# Nanobody Recognition of a Plasmid Stabilization System Protein

The target was a plasmid stabilization system protein from unclassified Candidatus Bathyarchaeota.

Target sequence: MGSKLASFWTAKFTGTFKRGYKRLSGGVRRRVETAIEMLLSSKDPRKEGHRLHGPWEGCYSYEIGLKHRLIYKVEFERKEIEFLAVGTHKIY

Starting nanobody, numbered sequentially along its chain: QVQLVESGGGLVQTGDSLRLSCAASGRTLSNRWMGWFRQAPGKERELVAAISGNSRLTYYADFAKGRFTISRDNAKNMLYLRMSSLKPEDTAVYYCAALGALSVYGIGKDDIYWGQGTQVTVSS

Co-folded model of the target and the binder:
Amino acid sequence: MGSKLASFWTAKFTGTFKRGYKRLSGGVRRRVETAIEMLLSSKDPRKEGHRLHGPWEGCYSYEIGLKHRLIYKVEFERKEIEFLAVGTHKIY
Amino acid sequence: QVQLVESGGGLVQTGDSLRLSCAASGRTLSNRWMGWFRQAPGKERELVAAISGNSRLTYYADFAKGRFTISRDNAKNMLYLRMSSLKPEDTAVYYCAALGALSVYGIGKDDIYWGQGTQVTVSS
């Protein structure tokens, strides 16, 4: 049993994320799930994505294939990652 | 087709330990989250514990934390639940399930495959 069995982070999901997730194909859903698992296991999830600015200030974007993005925010005090949206690049 | 078959249930006494097993047959599920649910008479089925495909992430319901341990062996297509310090309120039918990764957060519930269940009875 390795030290990686529990995640460093608790996941939270918004309604906007859930609606975007429902619209994804099964293949894209599997890739999103893999990305979320990686982020929750990361020592610093901010380093895995790109910092966003403007309306999304304080949030990060992780690329899912060529066309999709996963938007998230890291809450260090609560040890949480909040997953805000997922979909094509038009969700910005 | 995927079939999930639970075993290891039975009658035990308060304080005992018990290990449940779930054999998956048909399709390999090494990339899927797997989980244990339980259902007591007159109650809704509830999640007990879940584990990611690579075993790096786990989830436990509050009543299971510190007493139950989920594990898997992908080479054998097996899922396990080690239950210790059993209490009468742990009496239920325990079900093995193959999940989507977000099922533990109530997302993608239509993507769950169920086993037939194994009875656990804890006497006082």
């Amino acid at each position: 049993m390795g030290s990686k069995l529990a995640s460093f982070w608790t996941a939270k999901f918004t309604g906007t994320f859930k609606r975007g997730y429902k619209r994804l194909s099964g293949g894209v859903r599997r890739r999103v799930e893999t990305a979320i698992e990686m982020l929750l296991s990361s020592k610093d999830p901010r380093k895995e994505g790109h910092r966003l600015h403007g309306p999304w200030e304080g949030c990060y974007s992780y690329e899912i294939g060529l066309k999709h993005r996963l938007i998230y925010k890291v809450e260090f005090e609560r040890k949480e990652i909040e997953f805000l949206a997922v979909g094509t690049h038009k969700i910005y | 087709q995927v079939q999930l078959v639970e075993s290891g249930g039975g009658l035990v006494q308060t304080g005992d330990s018990l290990r449940l097993s779930c054999a998956a047959s048909g399709r390999t599920l090494s990339n899927r989250w797997m989980g244990w649910f339980r259902q007591a008479p007159g109650k809704e089925r509830e999640l007990v514990a879940a584990i990611s495909g690579n075993s790096r992430l786990t989830y436990y319901a509050d009543f299971a934390k510190g007493r139950f341990t989920i594990s898997r062996d992908n080479a054998k297509n097996m899922l396990y639940l080690r239950m210790s310090s059993l209490k009468p309120e742990d009496t239920a039918v325990y079900y093995c399930a193959a999940l989507g990764a977000l099922s533990v957060y109530g997302i993608g519930k239509d993507d769950i495959y169920w086993g037939q269940g194994t009875q656990v009875t804890v006497s006082s």

All structures and binding outcomes described here were computed, and none was measured.

## 1. L102M

Next to the starting design, the first baseline, the L102M variant was predicted to bind worse. L102, in the binder's CDR3, had nestled against target F13, F17, Y21 and I36, a hydrophobic patch spanning strand and helix. Methionine is also nonpolar, but this design gave no reliable pose to explain the loss. The edit was dropped.

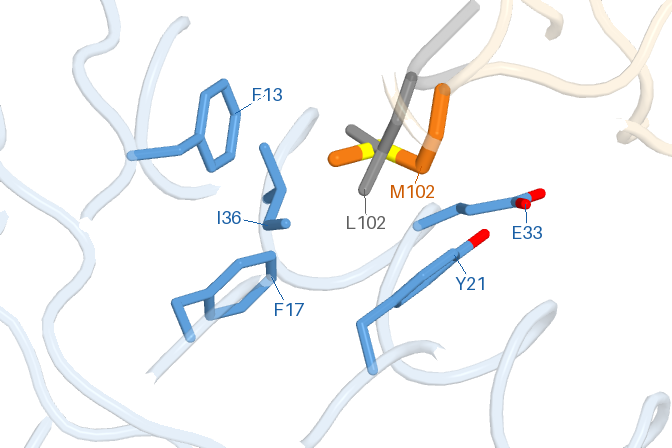
L102M beside target F13, F17, Y21, E33 and I36, with the old side chain gray, the new one orange and target residues blue. Each close-up shows one of several predicted models, with close polar atoms joined by dashes; only those that persist from model to model count as bonds in the text.

## 2. L102I

Predicted binding with L102I worsened. Isoleucine matches leucine in size but branches nearer the backbone, which may have fitted the patch around target F17 and Y21 less well. The complex was too uncertain to confirm this, and leucine stayed.

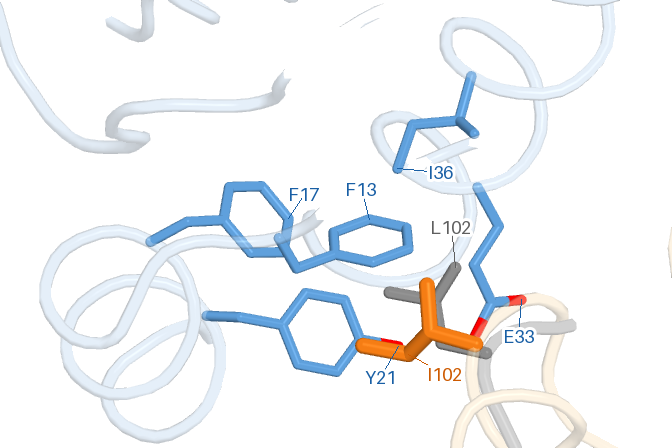
L102I with target F13, F17, Y21, E33 and I36.

## 3. K109T

Under K109T, the predicted affinity hardly moved. Neither lysine nor threonine at this CDR3 position made lasting contact with the target, which probably explained why removing a positive charge mattered so little. The baseline was kept.

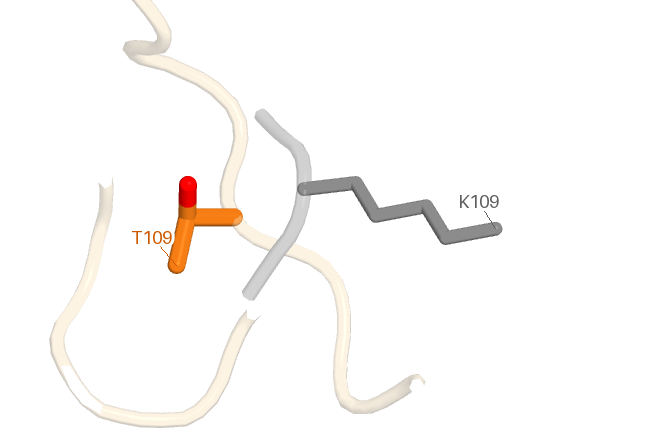
K109T, with no target residue near enough to be drawn.

## 4. S55G and L102M

Compared with the baseline, the design carrying S55G and L102M was predicted to bind worse. Binder S55, in CDR2, had held no steady contact, whereas L102 had occupied the hydrophobic patch. No dependable pose emerged. L102M alone had already been unfavorable, so glycine offered no evident rescue, and both edits were discarded.

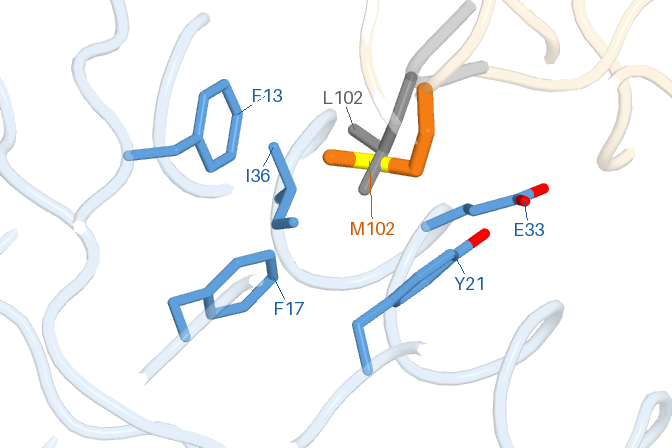
L102M among target F13, F17, Y21, E33 and I36.

## 5. A101I

Modelled binding with A101I improved. The CDR3 alanine had rested against target E33. Isoleucine kept that contact and reached E37, a helical turn farther along, while binder L102 also came against E33. Glutamate carries nonpolar methylene groups beneath its charged tip, and the larger side chain plausibly covered more of them. This design became the baseline.

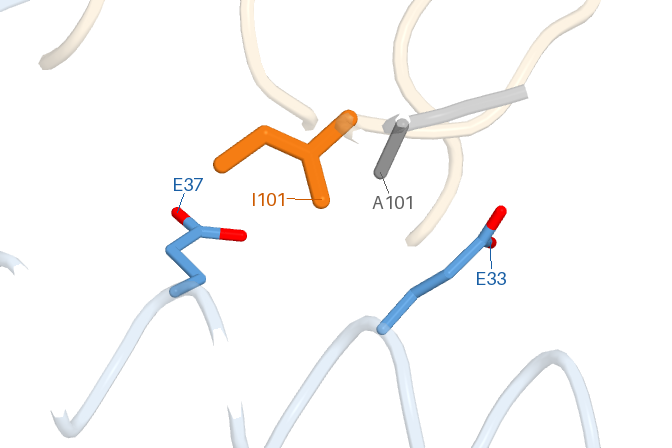
A101I with target E33 and E37.

## 6. Y59Q and I101F

Under Y59Q and I101F, the expected affinity fell sharply. Binder Y59, in CDR2, had only grazed target K4 and L5, and glutamine made no lasting contact. F101 kept E33 but exchanged E37 for F13, Y21 and I36, surface that binder L102 had been using.

The pose shifted: L102 lost F13 and F17, while binder N31 and L57 met target R30 and S41, respectively. The ring may have crowded its neighbor out of the patch, although the effects of the two edits could not be separated. Neither was kept.

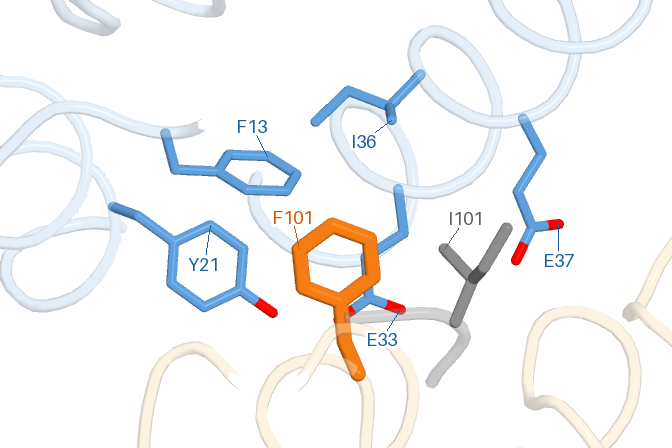
I101F with target F13, Y21, E33, I36 and E37.

## 7. L102F

Next to the baseline, the L102F variant was predicted to bind far worse. Leucine had fitted among target F13, F17, Y21, E33 and I36. Phenylalanine preserved the hydrophobic character, but its broad, rigid ring may have been hard to accommodate there. No reliable pose was available to test that idea, and the edit was rejected.

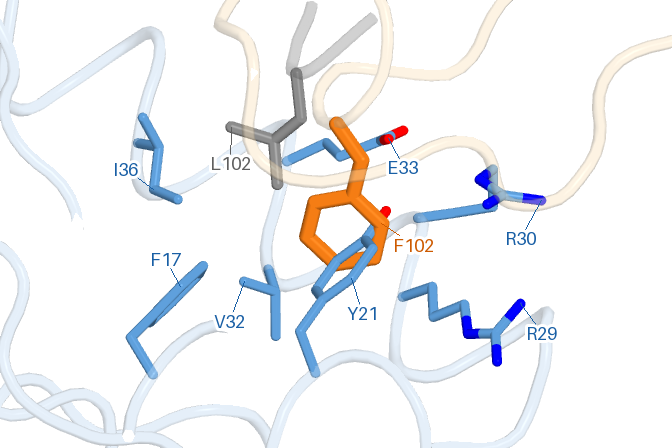
L102F laid onto the earlier design's pose, with target F17, Y21, R29, R30, V32, E33 and I36.

## 8. G100A and I107F

Computed binding with G100A and I107F, both in CDR3, worsened greatly. Alanine merely brushed target E33, as glycine had. I107 had lain against target F13, K18 and Y21, and phenylalanine traded Y21 for F17. Binder R32 also drew away from the like charge of target R30.

These modest changes did not account for so large a loss. Either the ring's shape or the loss of glycine's backbone freedom could have contributed. The baseline stood.

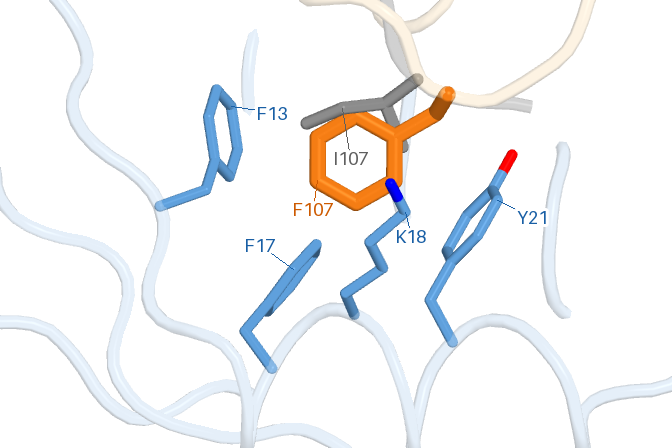
I107F with target F13, F17, K18 and Y21.

## 9. R32H and L102F

Under R32H and L102F, the predicted affinity dropped steeply. Binder R32, in CDR1, had leaned against target R30, bringing positive charges together. Mostly neutral histidine might have eased that repulsion, but the design yielded no trustworthy pose. Since L102F alone had caused a large predicted loss, little could be learned about histidine. Both edits were set aside.

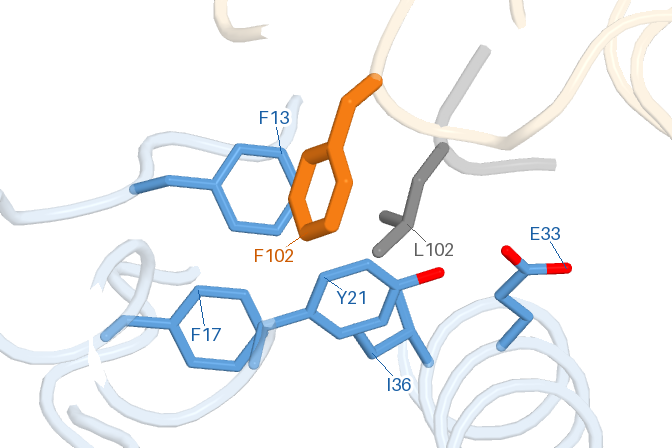
L102F beside target F13, F17, Y21, E33 and I36.

## 10. G100R

Against the baseline, the G100R variant was predicted to bind far better. Glycine had scarcely reached target E33. Arginine formed a salt bridge with it and lay along both E33 and R30. The pose shifted, bringing binder L57 onto target L40 and separating binder R32 from target R30.

R100 itself now sat near the positive charge of R30, but the salt bridge and added packing apparently outweighed that cost. This design became the baseline.

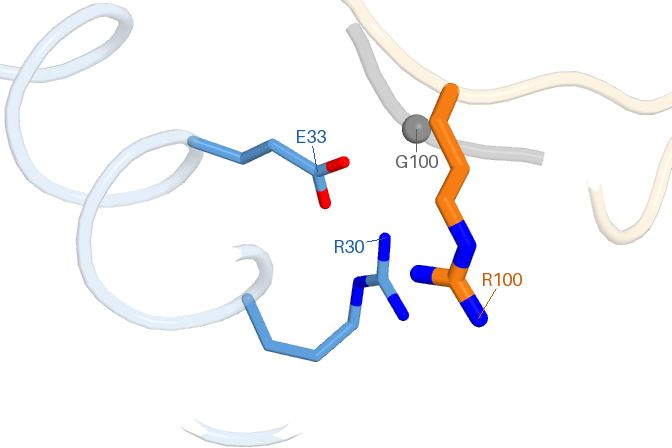
G100R with target R30 and E33.

## 11. L102M and G108V

Predicted binding with L102M and G108V improved. Methionine retained leucine's contacts with target F13, F17, Y21 and I36. At CDR3 position 108, where glycine had made no steady contact, valine settled against Y21. Binder I107 gave up Y21, and binder W33 gained packing against target E37 as I101 lost it.

L102M had been unfavorable in the starting design, so its effect may have depended on its neighbors, or valine may have compensated for it. Neither edit could be credited alone, and both entered the new baseline.

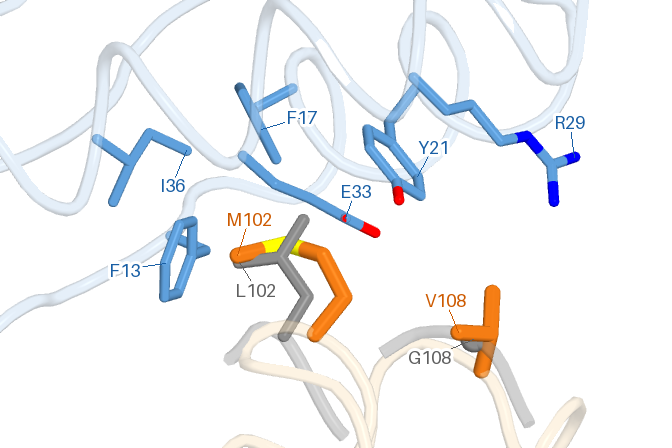
L102M and G108V with target F13, F17, Y21, R29, E33 and I36.

## 12. L57I and R100L

Under L57I and R100L, the modelled affinity declined sharply. In CDR2, isoleucine kept leucine's contact with target E37 but lost L40. L100 could form no salt bridge and only skimmed target R30 and E33, although binder M102 picked up E33. Given the earlier gain from G100R, losing arginine was the likelier cause, but L57I may have added to it. Neither edit was retained.

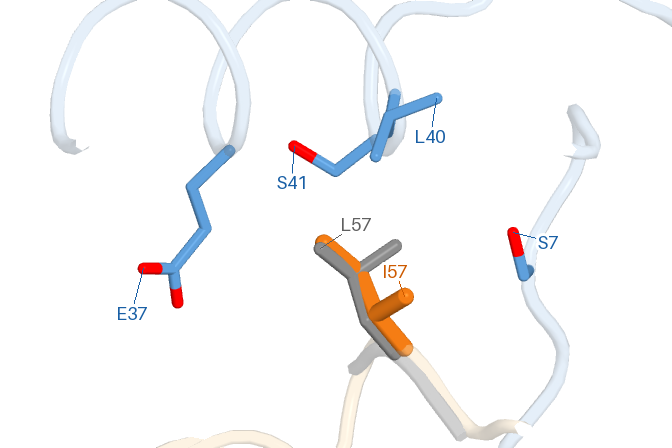
L57I with target S7, E37, L40 and S41.

## 13. I107S

Next to the baseline, the I107S variant was predicted to bind far worse. Isoleucine had covered target F13, F17 and K18, whereas serine offered only a hydrogen bond to K18. Binder M102 also lost I36, V108 lost Y21, and the salt bridge from binder D110 to target R29 disappeared.

New contacts, from binder I101 to target E37 and binder Y105 to target T10, did not compensate. Isoleucine's nonpolar bulk seemed to support the surrounding loop as well as cover the target, and it stayed.

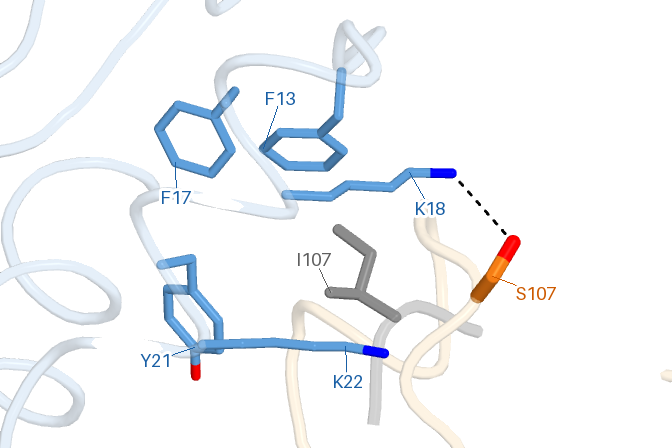
I107S with target F13, F17, K18, Y21 and K22.

## 14. M102F

Expected binding with M102F worsened greatly. The ring kept methionine's contacts with target F13, F17, Y21 and I36 and added V32 and E33. However, binder V108 left Y21, and binder D110 lost its salt bridge to target R29. The ring apparently gained its own contacts at the expense of the loop's fit, consistent with the poor prediction for L102F. Methionine was retained.

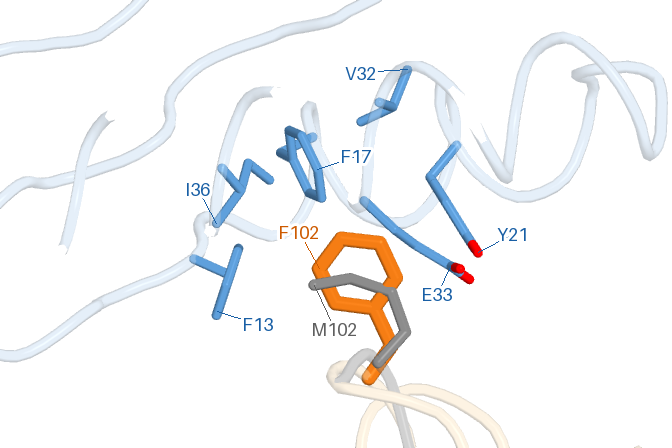
M102F with target F13, F17, Y21, V32, E33 and I36.

## 15. Y105K

Under Y105K, the predicted affinity fell steeply. This CDR3 tyrosine had rested on A11 and F13 of the target's strand. Lysine replaced a flat ring with a flexible, charged chain, probably a poor partner for that nonpolar surface, although the resulting pose was too uncertain to interpret. The edit was dropped.

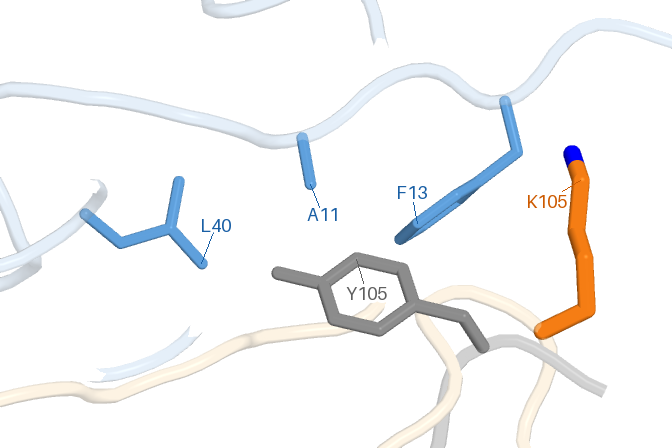
Y105K laid onto the earlier design's pose, with target A11, F13 and L40.

## 16. R56D

The R56D variant was predicted to bind about as well as the baseline. The CDR2 arginine had only grazed target S41, and aspartate made similarly faint contact with K4, F8 and S41. Tolerance of a charge reversal suggested a peripheral position. The baseline was unchanged.

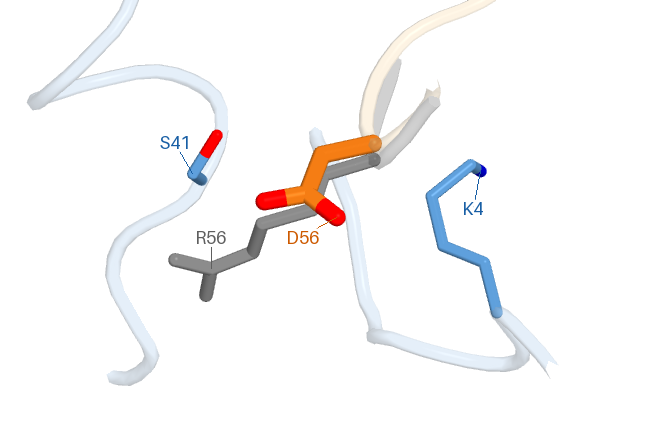
R56D with target K4 and S41.

## 17. Y105R and I107K

Modelled binding with Y105R and I107K worsened greatly. Binder Y105 had covered target A11 and F13, and I107 had covered F13, F17 and K18. The edits introduced positive charges where the baseline met largely nonpolar surface, and K107 might also have been repelled by target K18. No credible pose emerged, the individual effects remained unresolved, and both edits were rejected.

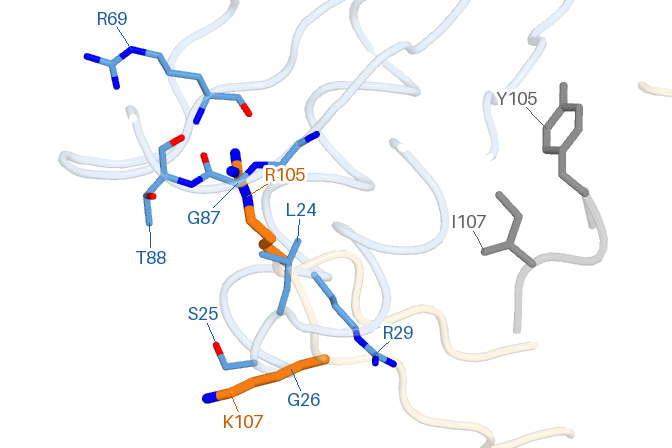
Y105R and I107K laid onto the earlier design's pose, with target L24, S25, G26, R29, R69, V86, G87 and T88.

## 18. M102R and Y105M

Under M102R and Y105M, the computed affinity dropped sharply. Arginine brought a charge to the position that had faced target F13, F17, Y21 and I36, where shedding its water would probably be costly. Methionine removed the ring that had lain on target A11 and F13. Without a reliable pose or separate edits, the loss could not be apportioned. The baseline was kept.

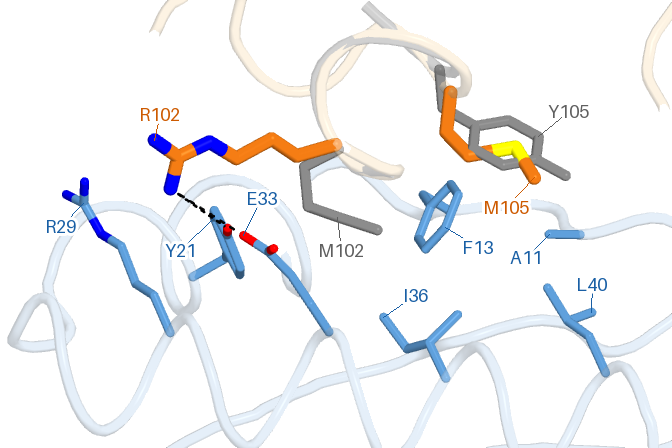
M102R and Y105M with target A11, F13, Y21, R29, E33, I36 and L40.

## The final design

Design 11 was the best overall, carrying G100R, A101I, L102M and G108V. It was predicted to bind far better than the starting nanobody, and its interface was modelled with confidence.

Final sequence: QVQLVESGGGLVQTGDSLRLSCAASGRTLSNRWMGWFRQAPGKERELVAAISGNSRLTYYADFAKGRFTISRDNAKNMLYLRMSSLKPEDTAVYYCAALRIMSVYGIVKDDIYWGQGTQVTVSS

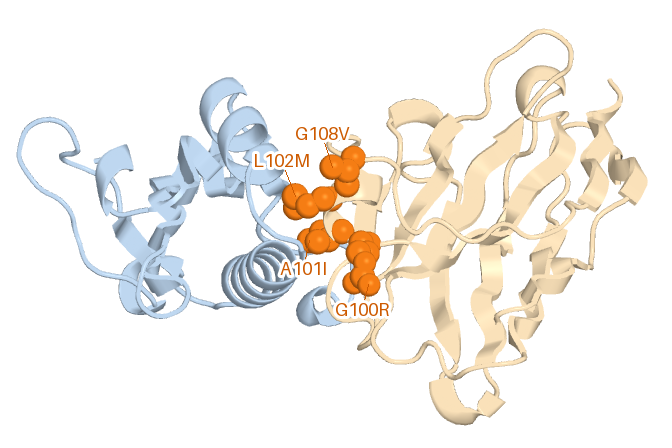
The whole final complex, with the target pale blue, the binder pale orange and side chains that differ from the start as orange spheres.

## What the target wants from a binder

The predictions favored a CDR3 that covered the target's hydrophobic patch with closely fitted side chains. Binder position 102, facing target F13, F17, Y21 and I36, suited leucine or, in the final setting, methionine. Tyrosine at 105 covered A11 and F13, isoleucine at 107 covered F13, F17 and K18, and valine at 108, tested only together with M102, met Y21.

Along the neighboring helical surface, the predictions favored arginine at 100 to pair with target E33 and isoleucine at 101 to lie against it. The final model also had binder W33 hydrogen-bonded to target E37, binder L57 against E37 and L40, and binder D110 paired with target R29. Binder positions 56 and 109 tolerated the edits tried.

The predictions disfavored phenylalanine or isoleucine at 102, serine at 107 and lysine at 105. Designs with phenylalanine at 101 or 107, leucine at 100, or other charges over the patch also fared poorly, though each carried a second edit. Overall, they favored added contacts that left the rest of the loop seated on the target.